# Mutating a nanobody against a UrcA family protein

The target is a UrcA family protein from Janthinobacterium, possibly a single domain of it: MKLVLALLLGLPLLAGAQEKLPADVAKYVENAEMCEHFAGEWDDNDKARQREIIQAIDQSCGAAQRQLKRLHVKYARQPAIKKVIAAHANDAVMSFRIQGKRG

The starting nanobody, numbered sequentially along the chain: QVQLQESGGGLVQAGGSLRLSCAASGNIFRIIAMGWYRQAPGKEREFVAGILFNGKTKYADSVKGRFTISRDNAKNTVYLQMNSLKPEDTAVYYCAVFVGLSSDTDDEYEYWGQGTQVTVSS

The two are predicted to dock like this:
Amino acid sequence: MKLVLALLLGLPLLAGAQEKLPADVAKYVENAEMCEHFAGEWDDNDKARQREIIQAIDQSCGAAQRQLKRLHVKYARQPAIKKVIAAHANDAVMSFRIQGKRG
Amino acid sequence: QVQLQESGGGLVQAGGSLRLSCAASGNIFRIIAMGWYRQAPGKEREFVAGILFNGKTKYADSVKGRFTISRDNAKNTVYLQMNSLKPEDTAVYYCAVFVGLSSDTDDEYEYWGQGTQVTVSS
């Protein structure tokens, strides 16, 4: 396949490379994006909506952080996939449930 | 089962400053957001300021520019710095935390402190 040429020529993996992600990485990406989305929301006027946002944050950010930890190790020797994993370790995923400094 | 301990309230002259603290303990690993609310005599409790786990903040219009919410993640403590206090800020101030629900849905989504009195004299 010609996907190696795309990687050699310059990197931005924005949609152009059609190599499918492994299913576990695709799930992580989905959770990381949901985490980032809901971490940008707050609704103090609608208690039911606020509850939904809090639940979505807890589930998606929690799942993404656990997946990141596991997938970082699993794909350590696959540079293209490792790069995708790192690109989706956004501020919301990284800050979720961190208690002070990392030990 | 989150326990909240508020401190820092008191009496202050108009124009003065106070800093409220609220320390969370217990099952703190699921705290998603923390905030401050207040209730003046004869009025409904109203939102003052909130902070999400990622540091994003929101303020009631009446306190923007005068109050600052912050948190110390190592201590699971949220602060409210209140500057340029007005008599209209007189209220009982309540700390609140909002948690992700466990698989056991008997737990509350939100937890509240007992409140700390802030009184601003003219």
């Amino acid at each position: 396949m010609k996907l190696v040429l795309a990687l050699l020529l310059g990197l931005p993996l924005l949609a152009g490379a059609q190599e499918k992600l492994p299913a576990d990485v695709a799930k992580y990406v989905e959770n990381a994006e949901m985490c980032e989305h809901f971490a940008g929301e707050w609704d103090d006027n609608d208690k039911a909506r606020q509850r939904e946002i809090i639940q979505a944050i807890d589930q998606s950010c929690g799942a993404a952080q656990r997946q990141l930890k596991r997938l970082h190790v699993k794909y350590a020797r696959q540079p293209a996939i490792k790069k995708v994993i790192a690109a989706h370790a956004n501020d919301a995923v990284m800050s979720f449930r961190i208690q002070g400094k990392r030990g | 089962q989150v326990q909240l301990q508020e401190s820092g309230g008191g009496l202050v002259q108009a124009g003065g400053s106070l800093r409220l603290s609220c320390a969370a303990s217990g099952n703190i690993f699921r705290i998603i957001a923390m905030g401050w609310y207040r209730q003046a005599p004869g009025k409904e409790r109203e939102f003052v300021a909130g902070i999400l786990f990622n540091g994003k903040t929101k303020y009631a219009d009446s306190v923007k520019g005068r109050f600052t919410i912050s948190r110390d993640n190592a201590k699971n403590t949220v602060y409210l710095q209140m500057n340029s206090l007005k008599p209209e800020d007189t209220a009982v101030y309540y700390c609140a935390v909002f948690v992700g629900l466990s698989s056991d849905t008997d737990d509350e989504y939100e937890y509240w402190g007992q409140g700390t009195q802030v009184t601003v004299s003219s």

Every structure and outcome here comes from prediction, and no affinity has been measured.

Round 1. The nanobody receives L52->N in CDR2, with F98->N and G100->A in CDR3. L52 rests against target A39 and W42, F98 lies on target I54, and G100 grazes target I54 and D58. The variant is a far poorer predicted binder than the starting design, which remains the current lead. It has no reliable modelled pose. Putting two polar amides against hydrophobic surface is a plausible cause.

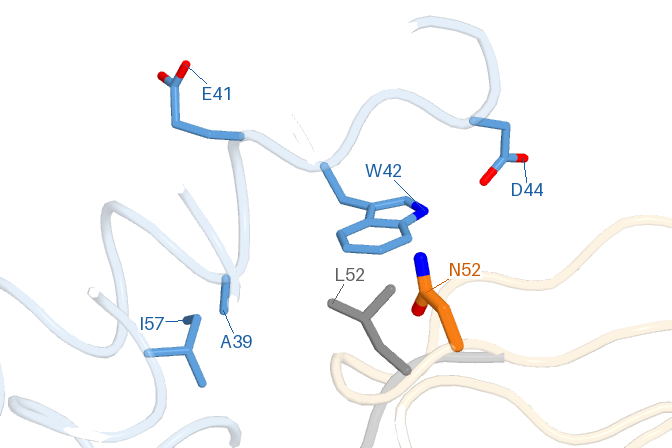
L52->N near target A39 and W42, with the old side chain gray, the new one orange and target residues blue. Here and below, any dashes link polar atoms that lie close in one sampled model; a bond that most other predictions lack is treated as absent in the text.

Round 2. I51->N changes a CDR2 residue that only brushes target W42, and F98->L shrinks the side chain on target I54. Together they are predicted to diminish binding sharply, and no convincing complex emerges. Leucine may cover too little surface, or I51 may be needed to support the nanobody's own fold.

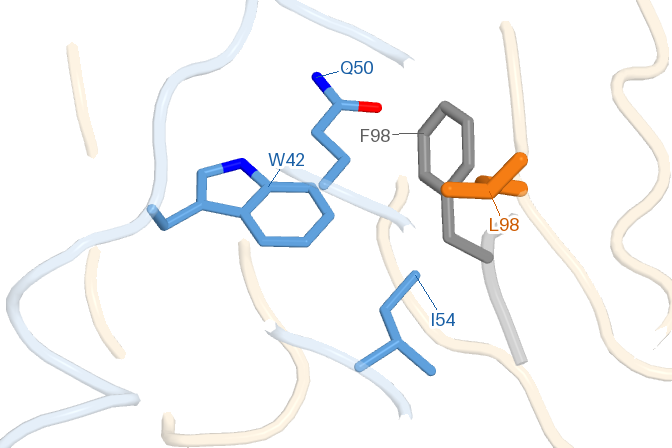
F98->L beside target W42, Q50 and I54.

Round 3. CDR1 takes F29->L, R30->Q and I32->W, and CDR3 takes L101->E. F29 skims target R97 and Q99, R30 forms a salt bridge with target D58, I32 nestles among target I54, I57, D58 and F96, and L101 touches target Q55. This is a much poorer predicted binder, with no dependable placement. Tryptophan could overcrowd position 32, and glutamate could repel target D58.

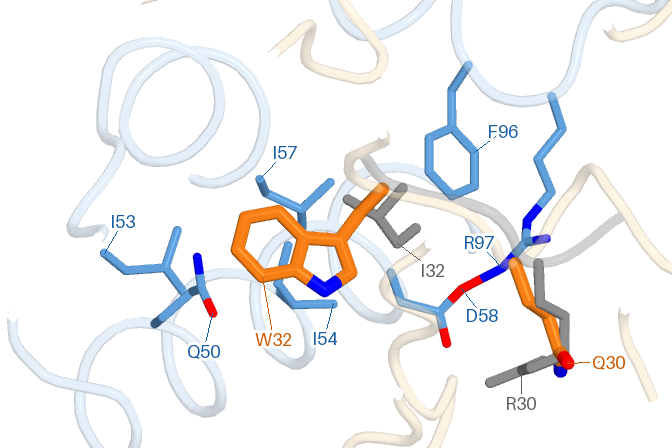
I32->W and R30->Q overlaid on the earlier pose, near target I54, I57, D58 and F96.

Round 4. F29->Q and L101->T replace the light contact with target R97 and Q99 and the packing on target Q55. The pair is predicted to boost binding, and both mutations enter the current lead. Q29 settles against target I98 and R102, while the backbone of T101 hydrogen-bonds to target D58. Either could explain the gain, perhaps by letting its loop sit closer.

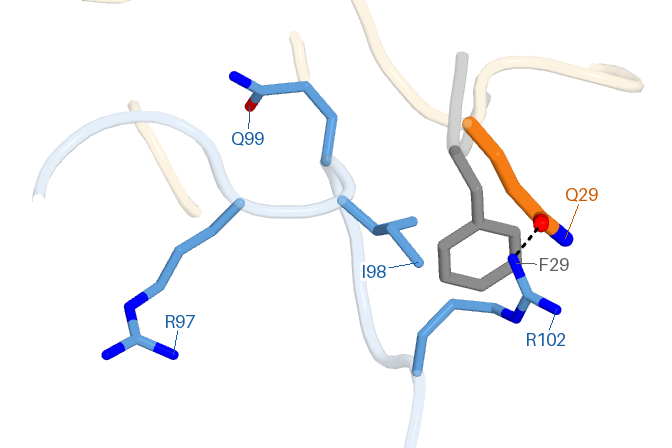
F29->Q among target R97, I98, Q99 and R102.

Round 5. The mutations are R30->S, F53->W, T101->F and Y109->D. R30 and T101 both engage target D58, F53 sits among target A39, I57, A92, S95 and F96, and Y109 covers target R51 and I54. Predicted binding diminishes greatly. The pose shifts, with W53 hydrogen-bonding to target S95 and D109 pairing with target R51. These gains apparently cannot offset weaker contact with target D58 and lost cover over target I54.

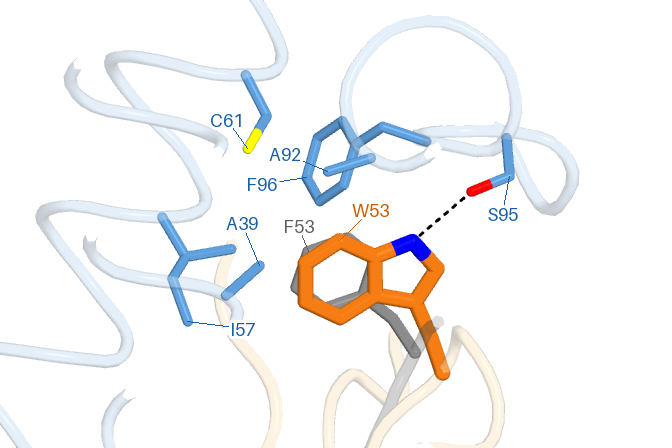
F53->W among target A39, I57, C61, A92, S95 and F96.

Round 6. Q29->F and R30->S come with Y109->F and E110->D. Q29 touches target I98 and R102, and R30 pairs with target D58 but lies near the like-charged target R102. Y109 covers target R51 and I54, and E110 pairs with target K47. The result is a better predicted binder and becomes the current lead, keeping all four mutations. F29 lies against target D58, I98 and R102 and makes a backbone-to-backbone hydrogen bond with target Q99. S30 hydrogen-bonds to target D58, F109 also reaches target K47 and Q50, and D110 preserves the salt bridge. Serine may help by holding the aspartate without charge repulsion, though round 5 shows it is no guarantee.

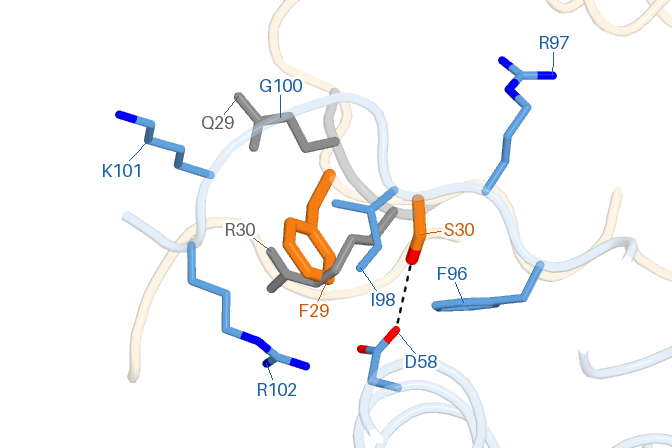
Q29->F and R30->S near target D58, F96, I98 and R102.

Round 7. F29->N, F98->R and F109->D replace three phenylalanines. F29 lines target D58, I98 and R102, F98 now contacts target W42 and Q50, and F109 spans target K47, Q50, R51 and I54. A far poorer predicted binder results, without a trustworthy pose. The likely cost is buried surface, since even the aliphatic stems of lysine and arginine make good partners for a ring.

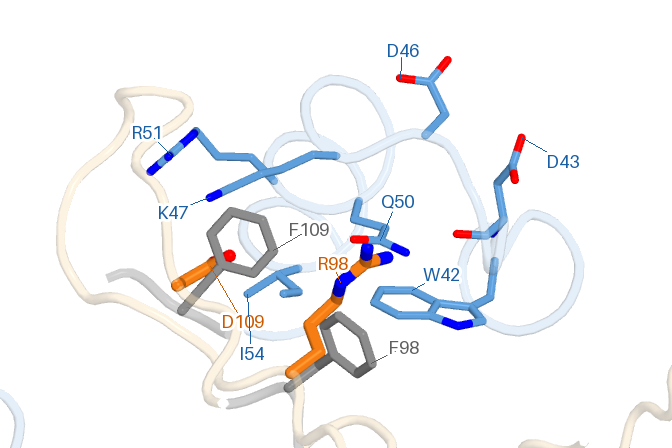
F98->R and F109->D overlaid on the earlier pose, near target W42, K47, Q50, R51 and I54.

Round 8. CDR3 receives F98->Y, S102->T, D107->H and F109->Y. F98 rests on target W42 and Q50, F109 covers the target patch from K47 to I54, and S102 and D107 graze target R102 and R51, respectively. Predicted binding is essentially unchanged, so the current lead stands. Y98 keeps the same partners, Y109 adds hydrogen bonds to target Q50 and the target K47 backbone, and the H107 backbone bonds to target R51. Retaining the rings probably preserves the fit, while exposed hydrogen bonds may merely replace bonds to water.

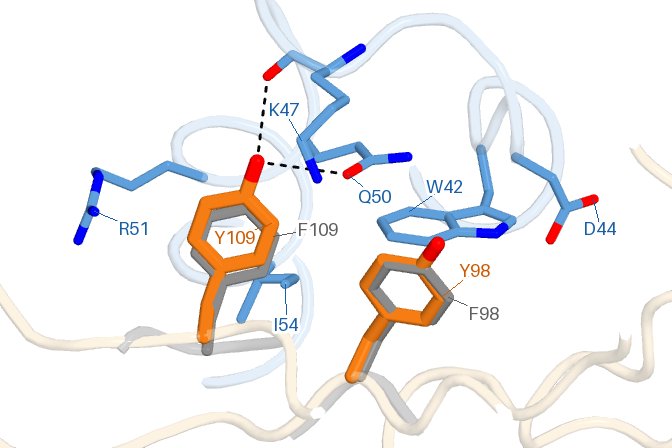
F109->Y and F98->Y beside target W42, K47, Q50, R51 and I54.

Round 9. I32->M, F98->Y and D107->W alter the residues on target W42, I54 and I57, on target W42 and Q50, and at the edge of target R51, respectively. The combination is predicted to diminish binding severely, leaving the placement uncertain. Because Y98 is tolerated in round 8, suspicion falls on the flexible methionine or the bulky tryptophan.

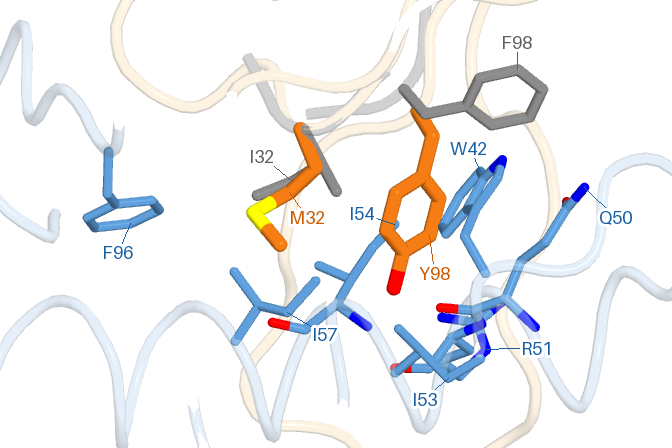
I32->M and F98->Y overlaid on the earlier pose, near target W42, Q50, I54 and I57.

Round 10. This round combines I28->H, N54->Y, T101->E and D106->E. N54 leans on target A92, while I28 brushes target Q99 and G100, T101 now just reaches target D58, and D106 skims target R51. The variant is a much poorer predicted binder and finds no credible pose. Tyrosine may be too large at position 54, and E101 again puts an acid near target D58.

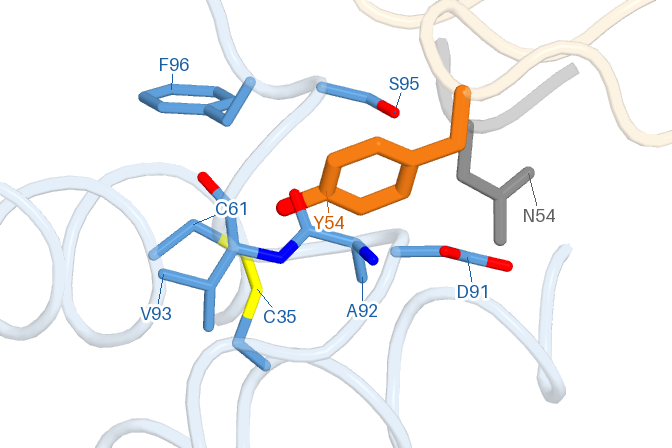
N54->Y overlaid on the earlier pose, near target D91, A92 and S95.

Round 11. The nanobody takes F29->W, G100->A, S103->N and D107->H. F29 holds target D58, I98, Q99 and R102, G100 grazes target I54 and D58, S103 has no lasting partner, and D107 brushes target R51. These mutations are predicted to diminish binding substantially. W29 bonds to the backbone of target Q99 and G100 but leaves target D58 and I98, and A100 presses against target D58. Nanobody S30 loses its hydrogen bond to that aspartate, suggesting that added bulk displaces CDR1.

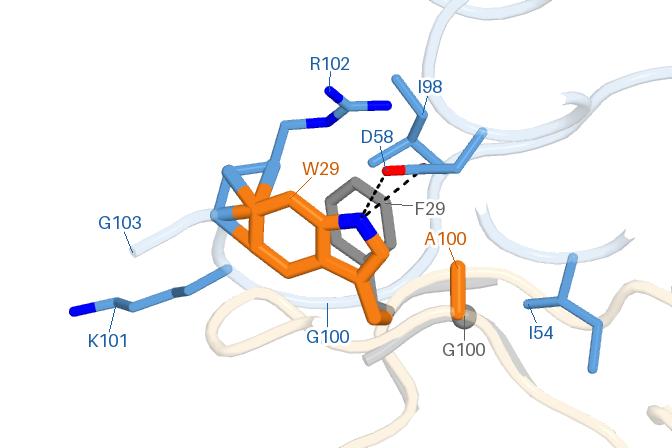
F29->W and G100->A near target I54, D58, I98 and R102.

Round 12. I32->L and F53->Y change the residues on target W42, I54 and I57 and in the pocket of target A39, I57, C61, A92, S95 and F96. The outcome is a far poorer predicted binder. L32 trades target W42 and I57 for target D58 and F96. Y53 hydrogen-bonds to the target A92 backbone but leaves target A39 and C61, and nanobody F29 loses target D58, I98 and Q99. Even small shape changes here seem able to unseat neighboring contacts.

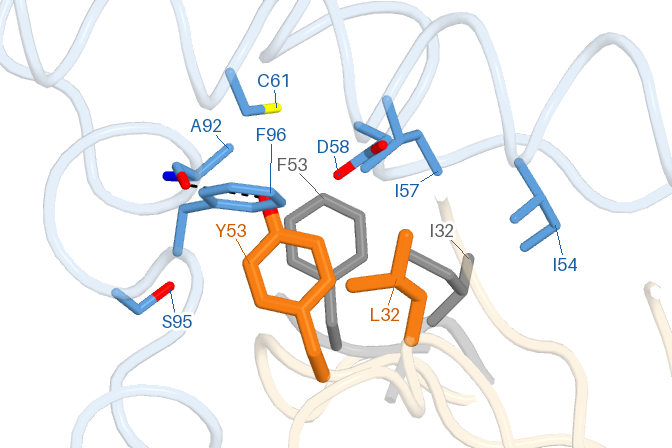
F53->Y and I32->L among target I54, I57, C61, A92, S95 and F96.

Round 13. I32->L, F98->L and F109->L place leucines at three sites that together cover target W42, K47, Q50, R51, I54 and I57. Binding is predicted to diminish steeply, with no well-defined complex. All three remain hydrophobic, so shape probably matters: leucine has neither isoleucine's early branch nor phenylalanine's flat face.

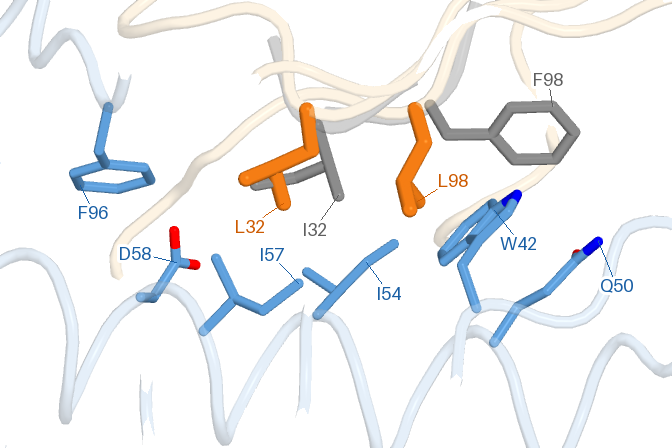
I32->L and F98->L overlaid on the earlier pose, near target W42, Q50, I54 and I57.

Round 14. I28->N and D106->R change residues that graze target Q99 and G100 and target R51, respectively, while I32->P changes the one on target W42, I54 and I57. This is a poorer predicted binder. N28 makes a backbone bond with target Q99, R106 finds no stable partner, and P32 keeps target I54 and I57 but misses target W42. Nanobody F29 also loses its packing, perhaps because proline reshapes CDR1.

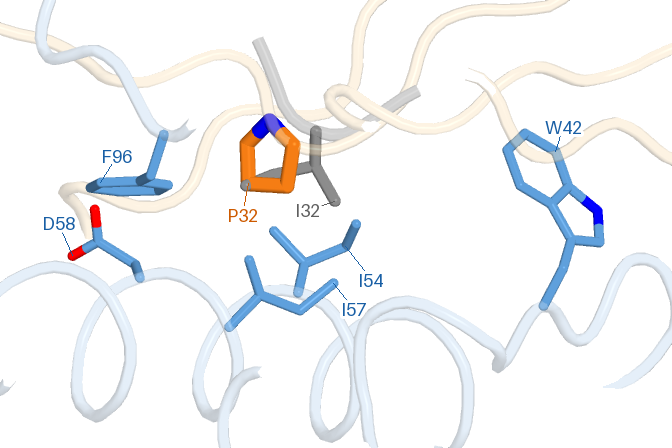
I32->P beside target W42, I54 and I57.

Round 15. CDR1 receives F29->L, I31->V and A33->R. F29 engages target D58, I98, Q99 and R102, I31 skims target R97 and Q99, and A33 abuts target W42. The set is predicted to diminish binding heavily. R33 gains a salt bridge with target D44, but L29 only brushes target G100 and V31 has no lasting contact. Nanobody L52 loses target W42 and nanobody Y37 loses its bond to the target D44 backbone, so arginine may be crowding that region.

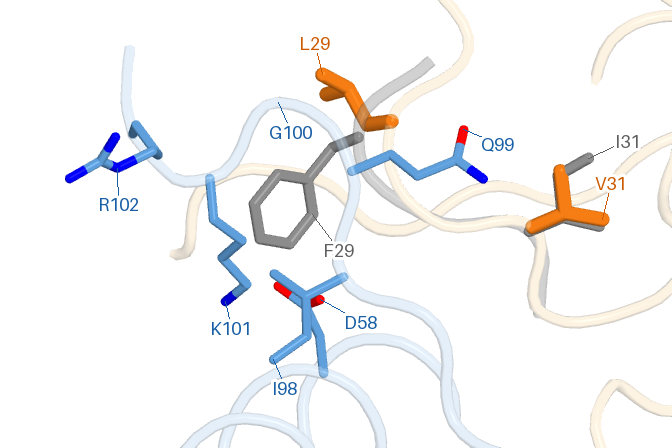
F29->L and I31->V near target D58, I98, Q99 and G100.

Round 16. S30->R, S102->A, D106->E and D110->N are made together. S30 bonds to target D58 and touches target F96, D110 pairs with target K47, and S102 and D106 graze target R102 and R51, respectively. The variant is a much poorer predicted binder, and its pose is unresolved. Asparagine cannot form the salt bridge, and arginine, although workable in earlier leads, may no longer fit beside its altered neighbors.

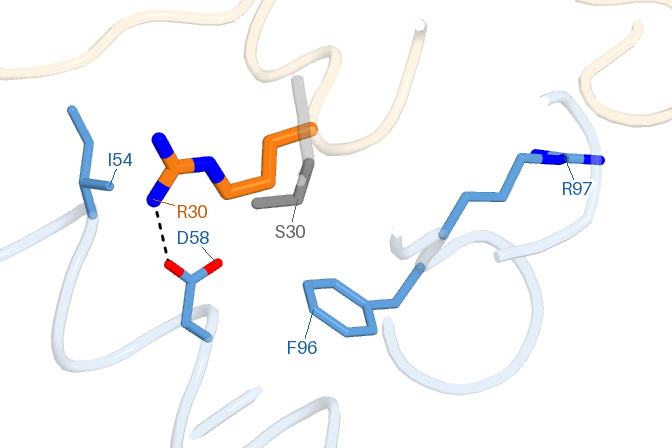
S30->R near target I54, D58, F96 and R97.

Round 17. CDR2 takes F53->W, N54->L and K58->Y. F53 fills its pocket, N54 touches target A92, and K58 pairs with target D44 and bonds to the target W42 backbone. A large drop in predicted binding follows. The nanobody docks differently, with W53 on target H72, K82 and A86 and Y58 on target N90, D91 and M94. Extra bulk and the lost charge pair plausibly disfavor the original site.

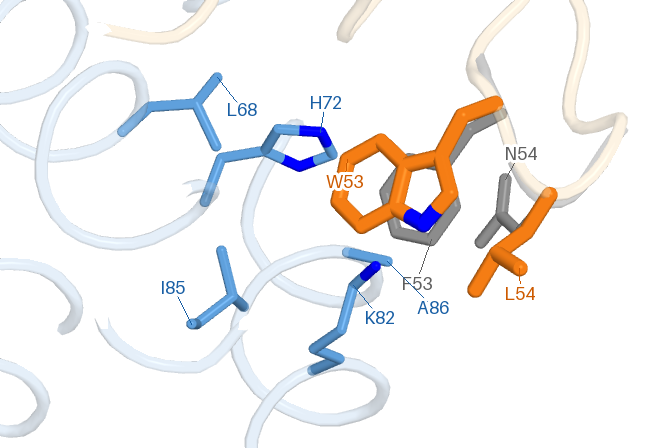
F53->W and N54->L near target H72, K82 and A86, with the old binder overlaid on the new pose.

Round 18. L52->S accompanies S102->I, D107->Y and D110->P. L52 covers target A39 and W42, D110 pairs with target K47, and S102 and D107 brush target R102 and R51, respectively. This gives a far poorer predicted binder that cannot be placed reliably. As in round 1, a polar residue at 52 probably leaves hydrophobic surface uncovered, and proline removes a salt bridge while constraining CDR3.

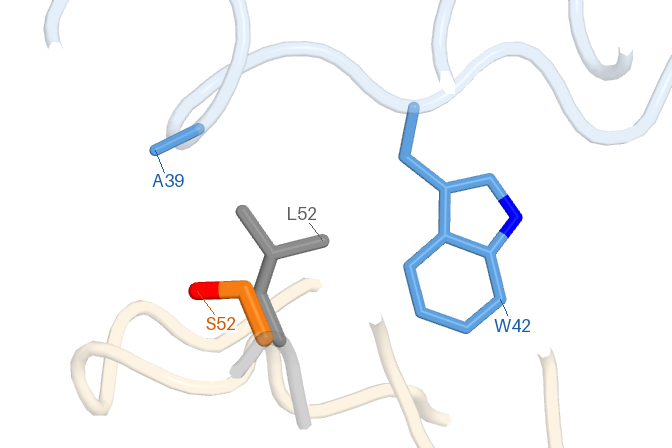
L52->S beside target A39 and W42.

Round 19. The mutations are G50->S, S103->T and D106->K. G50 and S103 have no consistent target contact, and D106 skims target R51. The trio is predicted to boost binding and joins the current lead. S50 hydrogen-bonds to target D44, T103 and K106 have no stable partners, and nanobody F29 loses target R102. The new bond is the most visible explanation, although the mutations are not tested separately.

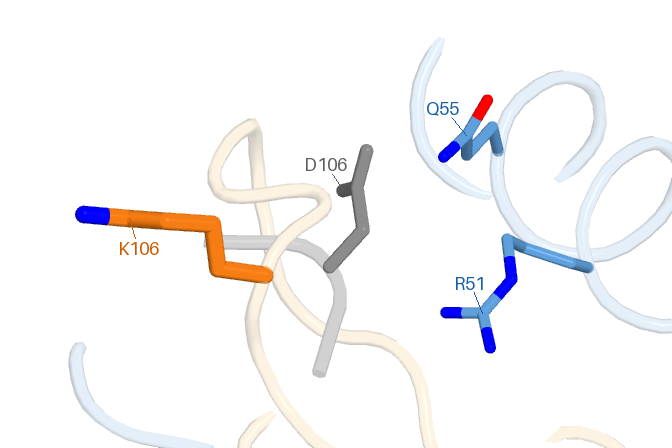
D106->K near target R51 and Q55.

The best design overall comes from round 19 and is a far better predicted binder than the start, with a confidently modelled interface. It carries R30->S, G50->S, L101->T, S103->T, D106->K, Y109->F and E110->D, while position 29 has returned to phenylalanine.

Its sequence is: QVQLQESGGGLVQAGGSLRLSCAASGNIFSIIAMGWYRQAPGKEREFVASILFNGKTKYADSVKGRFTISRDNAKNTVYLQMNSLKPEDTAVYYCAVFVGTSTDTKDEFDYWGQGTQVTVSS

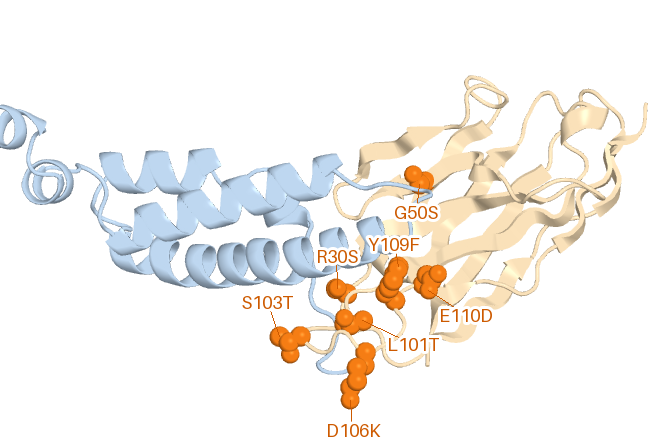
The whole final complex, with the target pale blue, the nanobody pale orange and side chains that differ from the start as orange spheres.

The predictions favor a closely fitted hydrophobic center. On the nanobody, that means I32 against target W42, I54 and I57, A33 and L52 against target W42, and F53 in the pocket around target I57, C61, A92 and F96. They also favor aromatic rings at nanobody positions 98 and 109, over target W42 and the target K47 to I54 patch, where tyrosine appears tolerable too. In this setting, nanobody F29 suits target I98 and bonds through its backbone to target Q99.

Around that center, the predictions favor compact polar partners and complementary charges. Nanobody S30 and the T101 backbone hold target D58, nanobody Y37, S50 and K58 hold target D44, and nanobody D110 pairs with target K47.

They disfavor nanobody variants that replace I32, enlarge F53, make position 52 polar, remove the rings at 98 or 109, put glutamate at 101 or neutralize 110. Since mutations always come in groups, each preference is an inference, but new polar bonds repeatedly fail to make up for disturbed packing in these models.